The target is an ASCH domain-containing protein from Lactobacillaceae.

Target sequence: MIMGLNHSQFLLMQQGDKSVEIRLNDRKRSFLKEGSLITFIDLKTDKKIEVIVKKIYKFKTFCELYKSFTSTEVGSATNDSLEKMVNDTYKIYSPAQERNFGVLAIRIRLIH

Starting minibinder sequence: SPELAKRLKEPEDVLRAIAENGPSDELIEAFRQAFARVEDKIPIRTLRKIAERLGVDFDLLMRKMGF

Here is the predicted structure of the unmutated complex.
Amino acid sequence: MIMGLNHSQFLLMQQGDKSVEIRLNDRKRSFLKEGSLITFIDLKTDKKIEVIVKKIYKFKTFCELYKSFTSTEVGSATNDSLEKMVNDTYKIYSPAQERNFGVLAIRIRLIH
Amino acid sequence: SPELAKRLKEPEDVLRAIAENGPSDELIEAFRQAFARVEDKIPIRTLRKIAERLGVDFDLLMRKMGF
């Protein structure tokens, strides 16, 4: 499966600081399971990293999701508040999409 | 018009329409379809540069279309 990351998130994942990706549980993501392979593409540079899915966590809301992980492991700043992370996420996804699909936290490990 | 329909088929033409009209759900879907036809043929950074020249938020567009 191929997925995009903005440049800062790509670098955080590449260097091992970000180990959890957050997405809607849409049709494309519904096929992900432990052991799935993901190729992430840096949307700025076209550089690629390959990862293996270690665990999938399902939540009803982004708020519940962000309560379950550290800000650092999801690729946020260490001192980012829960409210800031949730509000930033709603710039991408709507509350209607959140209700309709649910949300995923995808724990990954880099493949060399 | 046929030219308008052609614009909606190519990723660059959809980006121009987004720049002119704003990102609507219809234009985001048109971009998803156009990108899917060429994603293995065109570097993503080429589309990013076009979006930047047009003032389109490329990162947001790509995330909204589920990439």

All structures and outcomes described here are predictions from a structural model and have not been verified by experiment.

The first candidate introduces G66E into the starting design, which serves as the initial reference. Binder G66 lies in a loop and makes a backbone hydrogen bond to target R29. Per the model, binding after G66E moves sharply downward relative to the reference, and the mutation is dropped. The glutamate keeps the hydrogen bond and adds a salt bridge to R29, but it also sits near the negatively charged target D26, and binder L60 loses contact with target I92. Charge repulsion, or the loss of glycine's backbone freedom, may outweigh the new salt bridge.

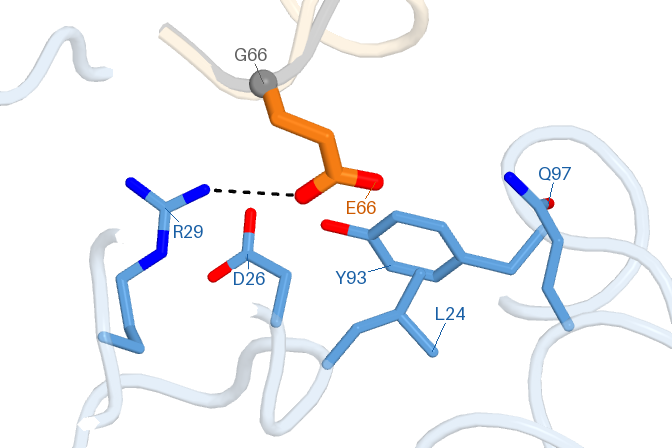
G66E, with the old residue in gray, the new side chain in orange and target L24, D26, R29, Y93 and Q97 in blue. Throughout, dashed lines are the polar contacts of just the one model drawn; some don't hold up in repeat predictions, and the text doesn't count them.

R37K changes a residue in binder helix 2 that has no stable contact with the target. Our model suggests that the mutation enhances recognition of the target, and this candidate becomes the reference. The lysine keeps the positive charge and likewise stays off the target, so the contacts do not explain the gain.

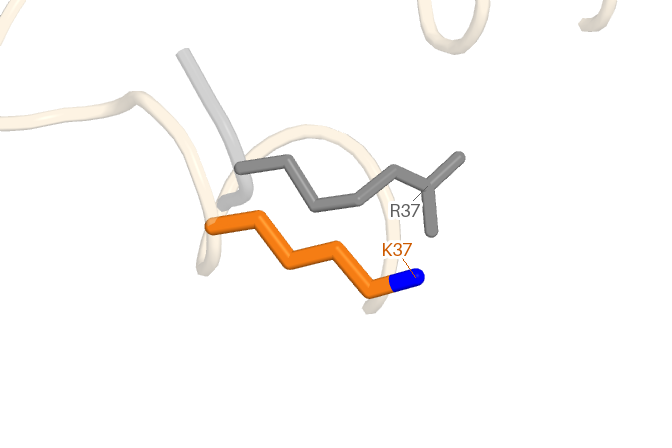
R37K, with no target residue near enough to be drawn.

A5E, in binder helix 1, also replaces a residue outside the interface. Against the reference, it is predicted to leave binding about the same, and it is not adopted. The glutamate finds no lasting partner on the target, which is consistent with the neutral result.

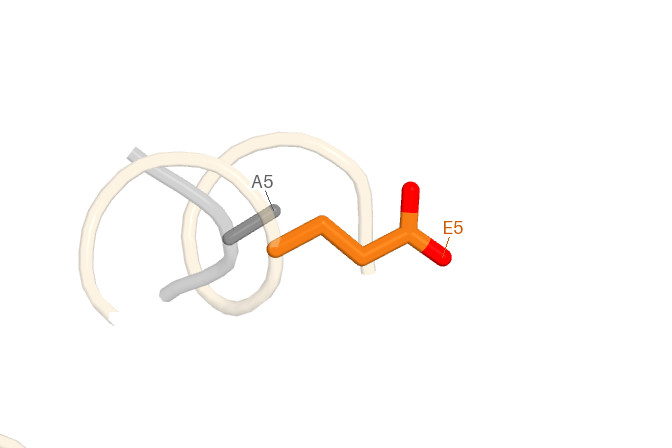
A5E, with no target residue within drawing range.

D59L alters binder helix 4, where the aspartate only grazes target N6 and L43. Given this mutation, the candidate is expected to fall short of the reference in binding, so D59 stays. The leucine packs against target L43, and binder R48 gains a salt bridge to target D46. However, binder I44 loses its contact with L43 and its backbone hydrogen bond to D46, while binder L60 leaves target I92. The new nonpolar contact may come at the expense of more useful ones.

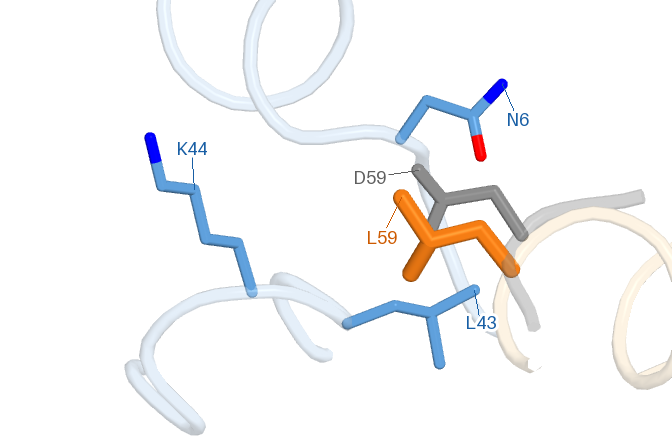
D59L beside target N6, L43 and K44.

I44K/R45T changes two neighbors in binder helix 3. I44 packs against target I41 and L43, R45 lies against target D46 and forms a salt bridge with it, and both make backbone hydrogen bonds to D46. Once the pair is in the sequence, predicted affinity is much lower, and neither mutation is kept. K44 forms a salt bridge to D46 in place of the isoleucine's contacts, and T45 makes no lasting contact. Binder R63 gains target L43, but binder R48 loses its packing with target K44, and binder F67 loses target I2 and G4. Lost packing and hydrogen bonds probably contribute, although this candidate cannot separate the two mutations.

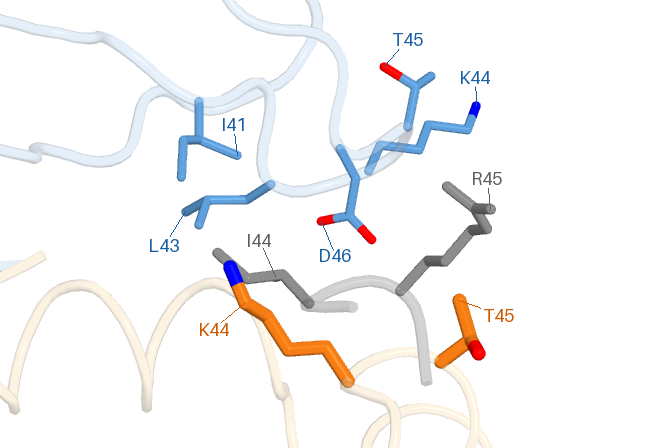
I44K/R45T with target I41, L43, K44, T45 and D46.

R45N replaces only the binder arginine that pairs with target D46. When placed in the reference, it shifts computed binding unfavorably and is set aside. The asparagine preserves the backbone hydrogen bond to D46 but supplies neither the packing nor the salt bridge. This suggests that the long, positive side chain contributes beyond what the backbone provides.

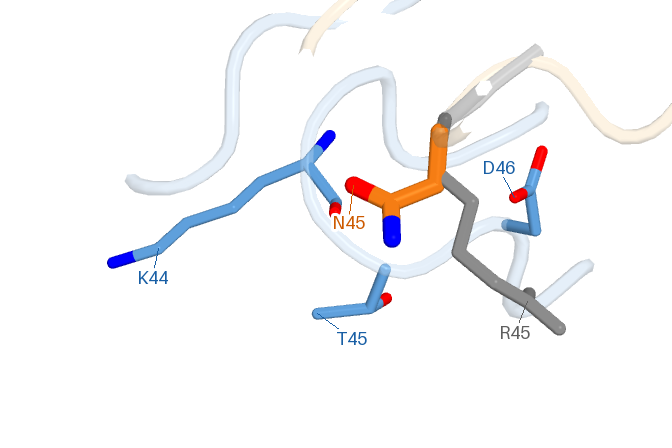
R45N near target K44, T45 and D46.

F67Q changes the binder's C-terminal residue, which rests against target I2, M3, G4 and L43 and makes a backbone hydrogen bond to target R23. Per the model, binding after F67Q moves steeply downward, and F67 is retained. The candidate cannot be placed reliably on the target, so its contacts are unknown. A polar amide is probably a poor substitute for an aromatic ring on this largely nonpolar patch.

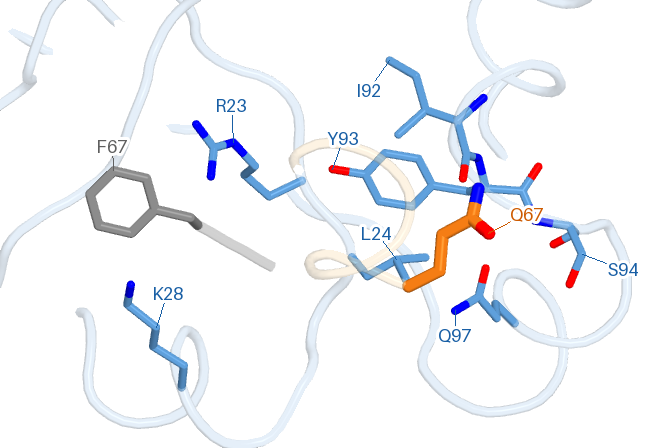
F67Q laid onto the earlier design's pose, with target R23, L24, K28, I92, Y93, S94 and Q97.

I44N replaces the binder isoleucine that contacts target I41 and L43 and hydrogen-bonds through the backbone to target D46. Our model suggests that it severely hinders recognition of the target, and the reference stands. Here too, the binding geometry is too uncertain to assign contacts. As with the candidate containing I44K, the result fits a need for a hydrophobic side chain against I41 and L43.

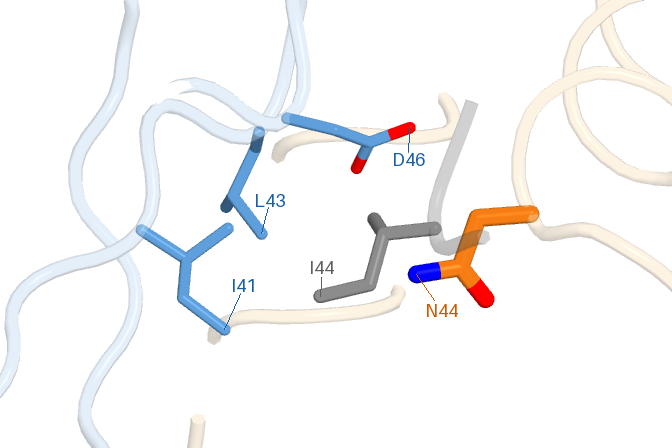
I44N with target I41, L43 and D46.

R48H lies further along binder helix 3, where the arginine packs against target K44. Against the reference, the mutation is predicted to yield a better binder, and it is carried forward with R37K. The histidine touches both target L43 and K44. In addition, binder R45 gains packing with target T45, and binder R63 with target Y93. The compact ring may fit this surface more closely than the flexible arginine, helping other side chains settle.

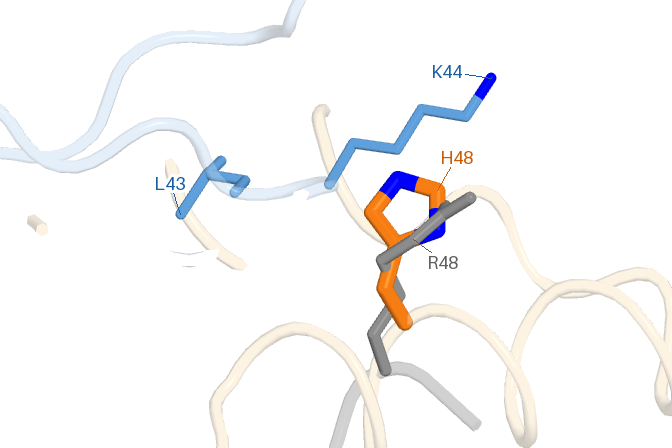
R48H beside target L43 and K44.

P43S/H48R changes a binder loop proline that only brushes target D46, and reverts the histidine lying against target L43 and K44. Given these mutations, the candidate is expected to fall far short of the reference in binding, and both are discarded. S43 hydrogen-bonds to D46, while R48 hydrogen-bonds to the L43 backbone and packs against K44. Binder I44 trades packing with target I41 for D46, binder R45 loses its salt bridge, and binder R63 no longer packs against target Y93. Undoing R48H probably explains part of the decline, but the effect of P43S alone is unknown.

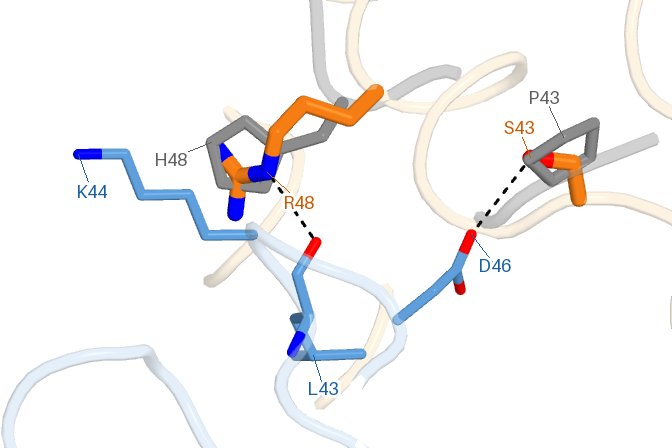
P43S/H48R with target L43, K44 and D46.

D59P returns to the aspartate in binder helix 4, which contacts target N6 in the current reference. Once proline is in the sequence, modelled affinity is lower, and the mutation is not kept. P59 touches target L43 instead of N6. Binder H48 gains a hydrogen bond to the L43 backbone, and binder R63 also reaches L43. Meanwhile, binder I44 loses L43 and its hydrogen bond to target D46, and binder R45 loses target T45. As with D59L, the disturbance at I44 may be costly, and proline could also strain the helix.

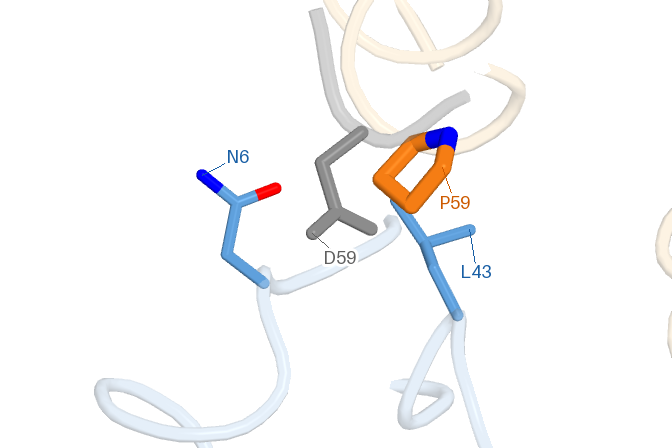
D59P near target N6 and L43.

H48Q substitutes an amide for the binder ring that contacts target L43 and K44. When placed in the reference, it causes a large unfavorable shift in predicted binding, so H48 remains. The glutamine makes only glancing contact with those two residues. Taken with the arginine results, this suggests that the flat ring packs here in a way that neither flexible side chain reproduces.

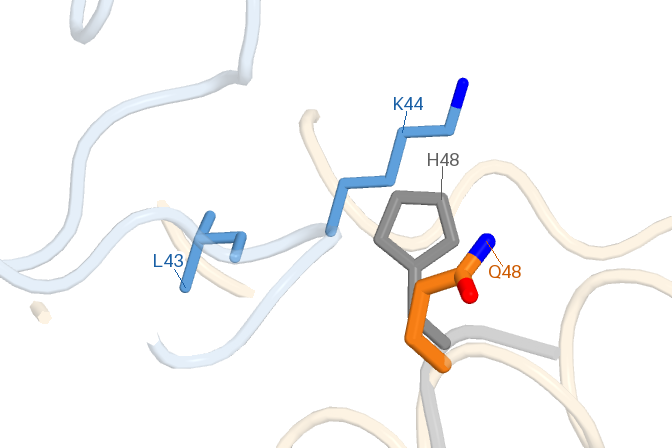
H48Q beside target L43 and K44.

D59V puts a branched, nonpolar side chain where the binder aspartate meets target N6. Per the model, binding after D59V moves far below that of the reference, and the candidate is dropped. The valine touches both target N6 and L43. Binder H48 exchanges its packing against L43 for a hydrogen bond to that residue's backbone, and binder R63 loses its packing with target Y93. Leucine, proline and valine all reach L43 while another binder residue loses its packing there, which suggests competition for an occupied surface. Valine's modest helix propensity may add to the cost.

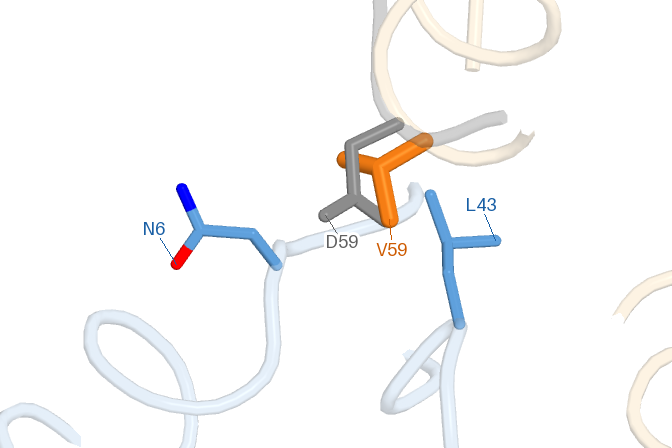
D59V near target N6 and L43.

I44L swaps one isomer for another at the binder position that packs against target I41 and L43 and hydrogen-bonds to target D46. Our model suggests that it has essentially no effect on recognition of the target, and the reference keeps I44. The leucine reproduces both the packing and the backbone hydrogen bond. Set against asparagine and lysine, this implies that hydrophobic character matters more here than the exact branching.

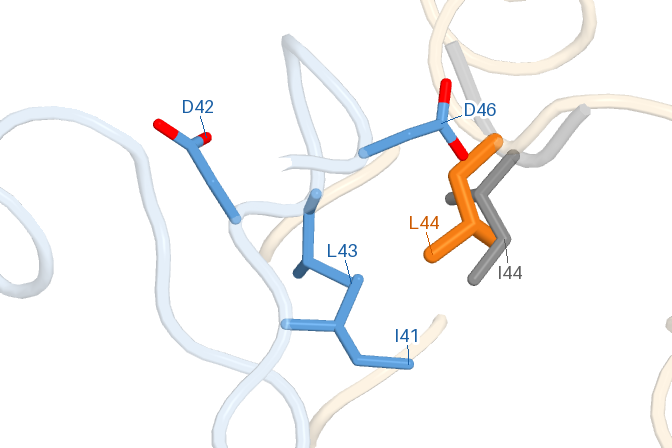
I44L with target I41, D42, L43 and D46.

T46V/L60M combines a change in binder helix 3, where T46 has no persistent target contact, with one in helix 4, where L60 rests against target I92. Against the reference, the pair is predicted to give a better binder, and both mutations are adopted. V46 stays off the target, while M60 packs against target K91. Binder R63 gains a hydrogen bond to the backbone of target I22, and binder K64 now packs against I92. The flexible methionine may let helix 4 sit more snugly, but neither mutation is tested alone, so the gain belongs to the pair.

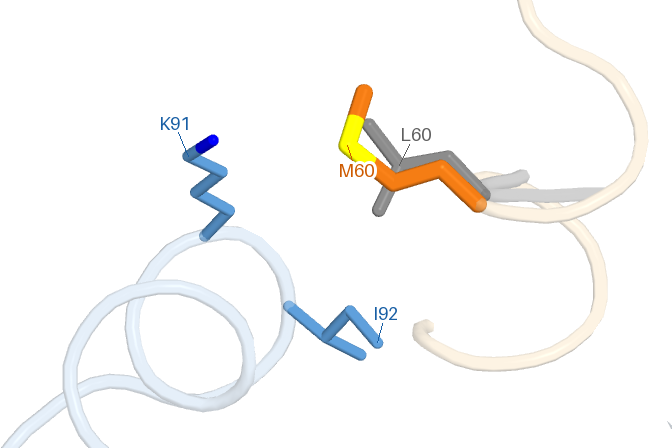
L60M beside target K91 and I92.

R45E reverses the charge of the binder residue that packs against target T45 and D46 and holds D46 through a salt bridge and a backbone hydrogen bond. Once R45E is in the sequence, affinity is expected to be much lower, and the mutation is rejected. The glutamate still touches T45 and D46, but loses both polar interactions and sets its negative charge beside that of D46. Binder I44 shifts its packing from target I41 to D46 and loses its own hydrogen bond, and binder K64 stops packing against target I92. Repulsion plausibly explains why this costs more than the neutral asparagine.

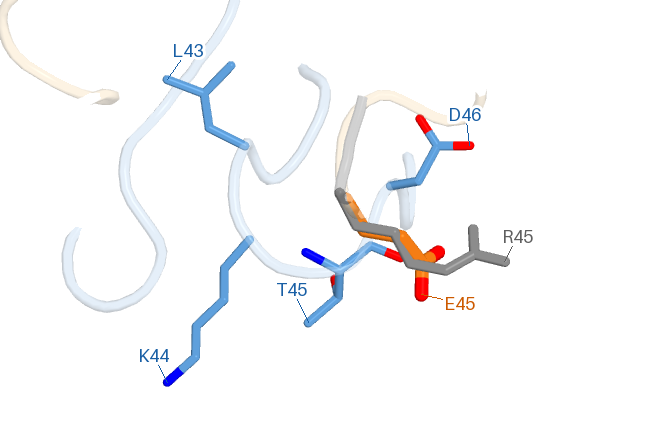
R45E with target L43, K44, T45 and D46.

The best design overall carries R37K/T46V/R48H/L60M. It is predicted to bind far better than the starting design, and its interface is modelled with confidence.

Final sequence: SPELAKRLKEPEDVLRAIAENGPSDELIEAFRQAFAKVEDKIPIRVLHKIAERLGVDFDMLMRKMGF

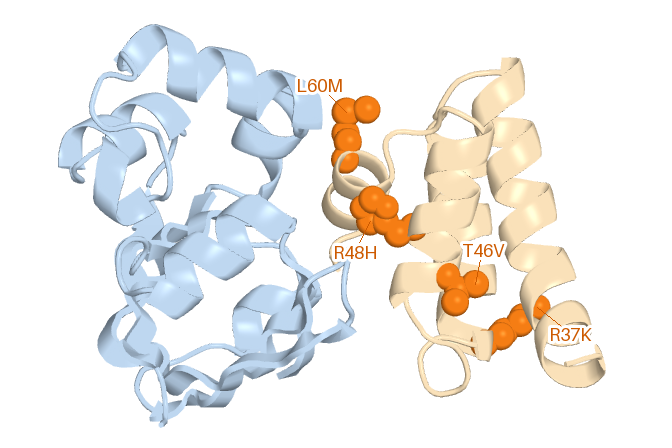
The whole final complex, with the target in pale blue, the binder in pale orange and the side chains that differ from the start as orange spheres.

The predictions favor a binder that engages this target through helix 3, helix 4 and the C-terminal loop, with binder I44, H48, M62 and F67 gathered around target L43. In helix 3, position 44 prefers a hydrophobic side chain, either isoleucine or leucine, against target I41 and L43. Position 45 prefers arginine opposite target D46, and position 48 prefers histidine to arginine or glutamine against target L43 and K44. In the loop, glycine is favored at 66, where it hydrogen-bonds to target K28 and R29, and phenylalanine at 67, where it also covers target I2, M3 and G4.

In helix 4, the model favors aspartate at 59 beside target N6, and methionine at 60 against target K91 when accompanied by binder V46. Binder R63 forms a salt bridge with target E21 and contacts target I22, R23, I92 and Y93, while binder K64 engages I92. Neither these two residues nor binder M62 is varied, so their preferences remain open. Away from the interface, lysine is favored over arginine at binder position 37.

The predictions argue against polar replacements at binder positions 44 and 67, loss or reversal of the positive charge at 45, glutamate at 66, and nonpolar residues at 59. An added salt bridge or hydrophobic contact is not sufficient by itself, since several candidates that gain one also lose established contacts and are predicted to bind more weakly.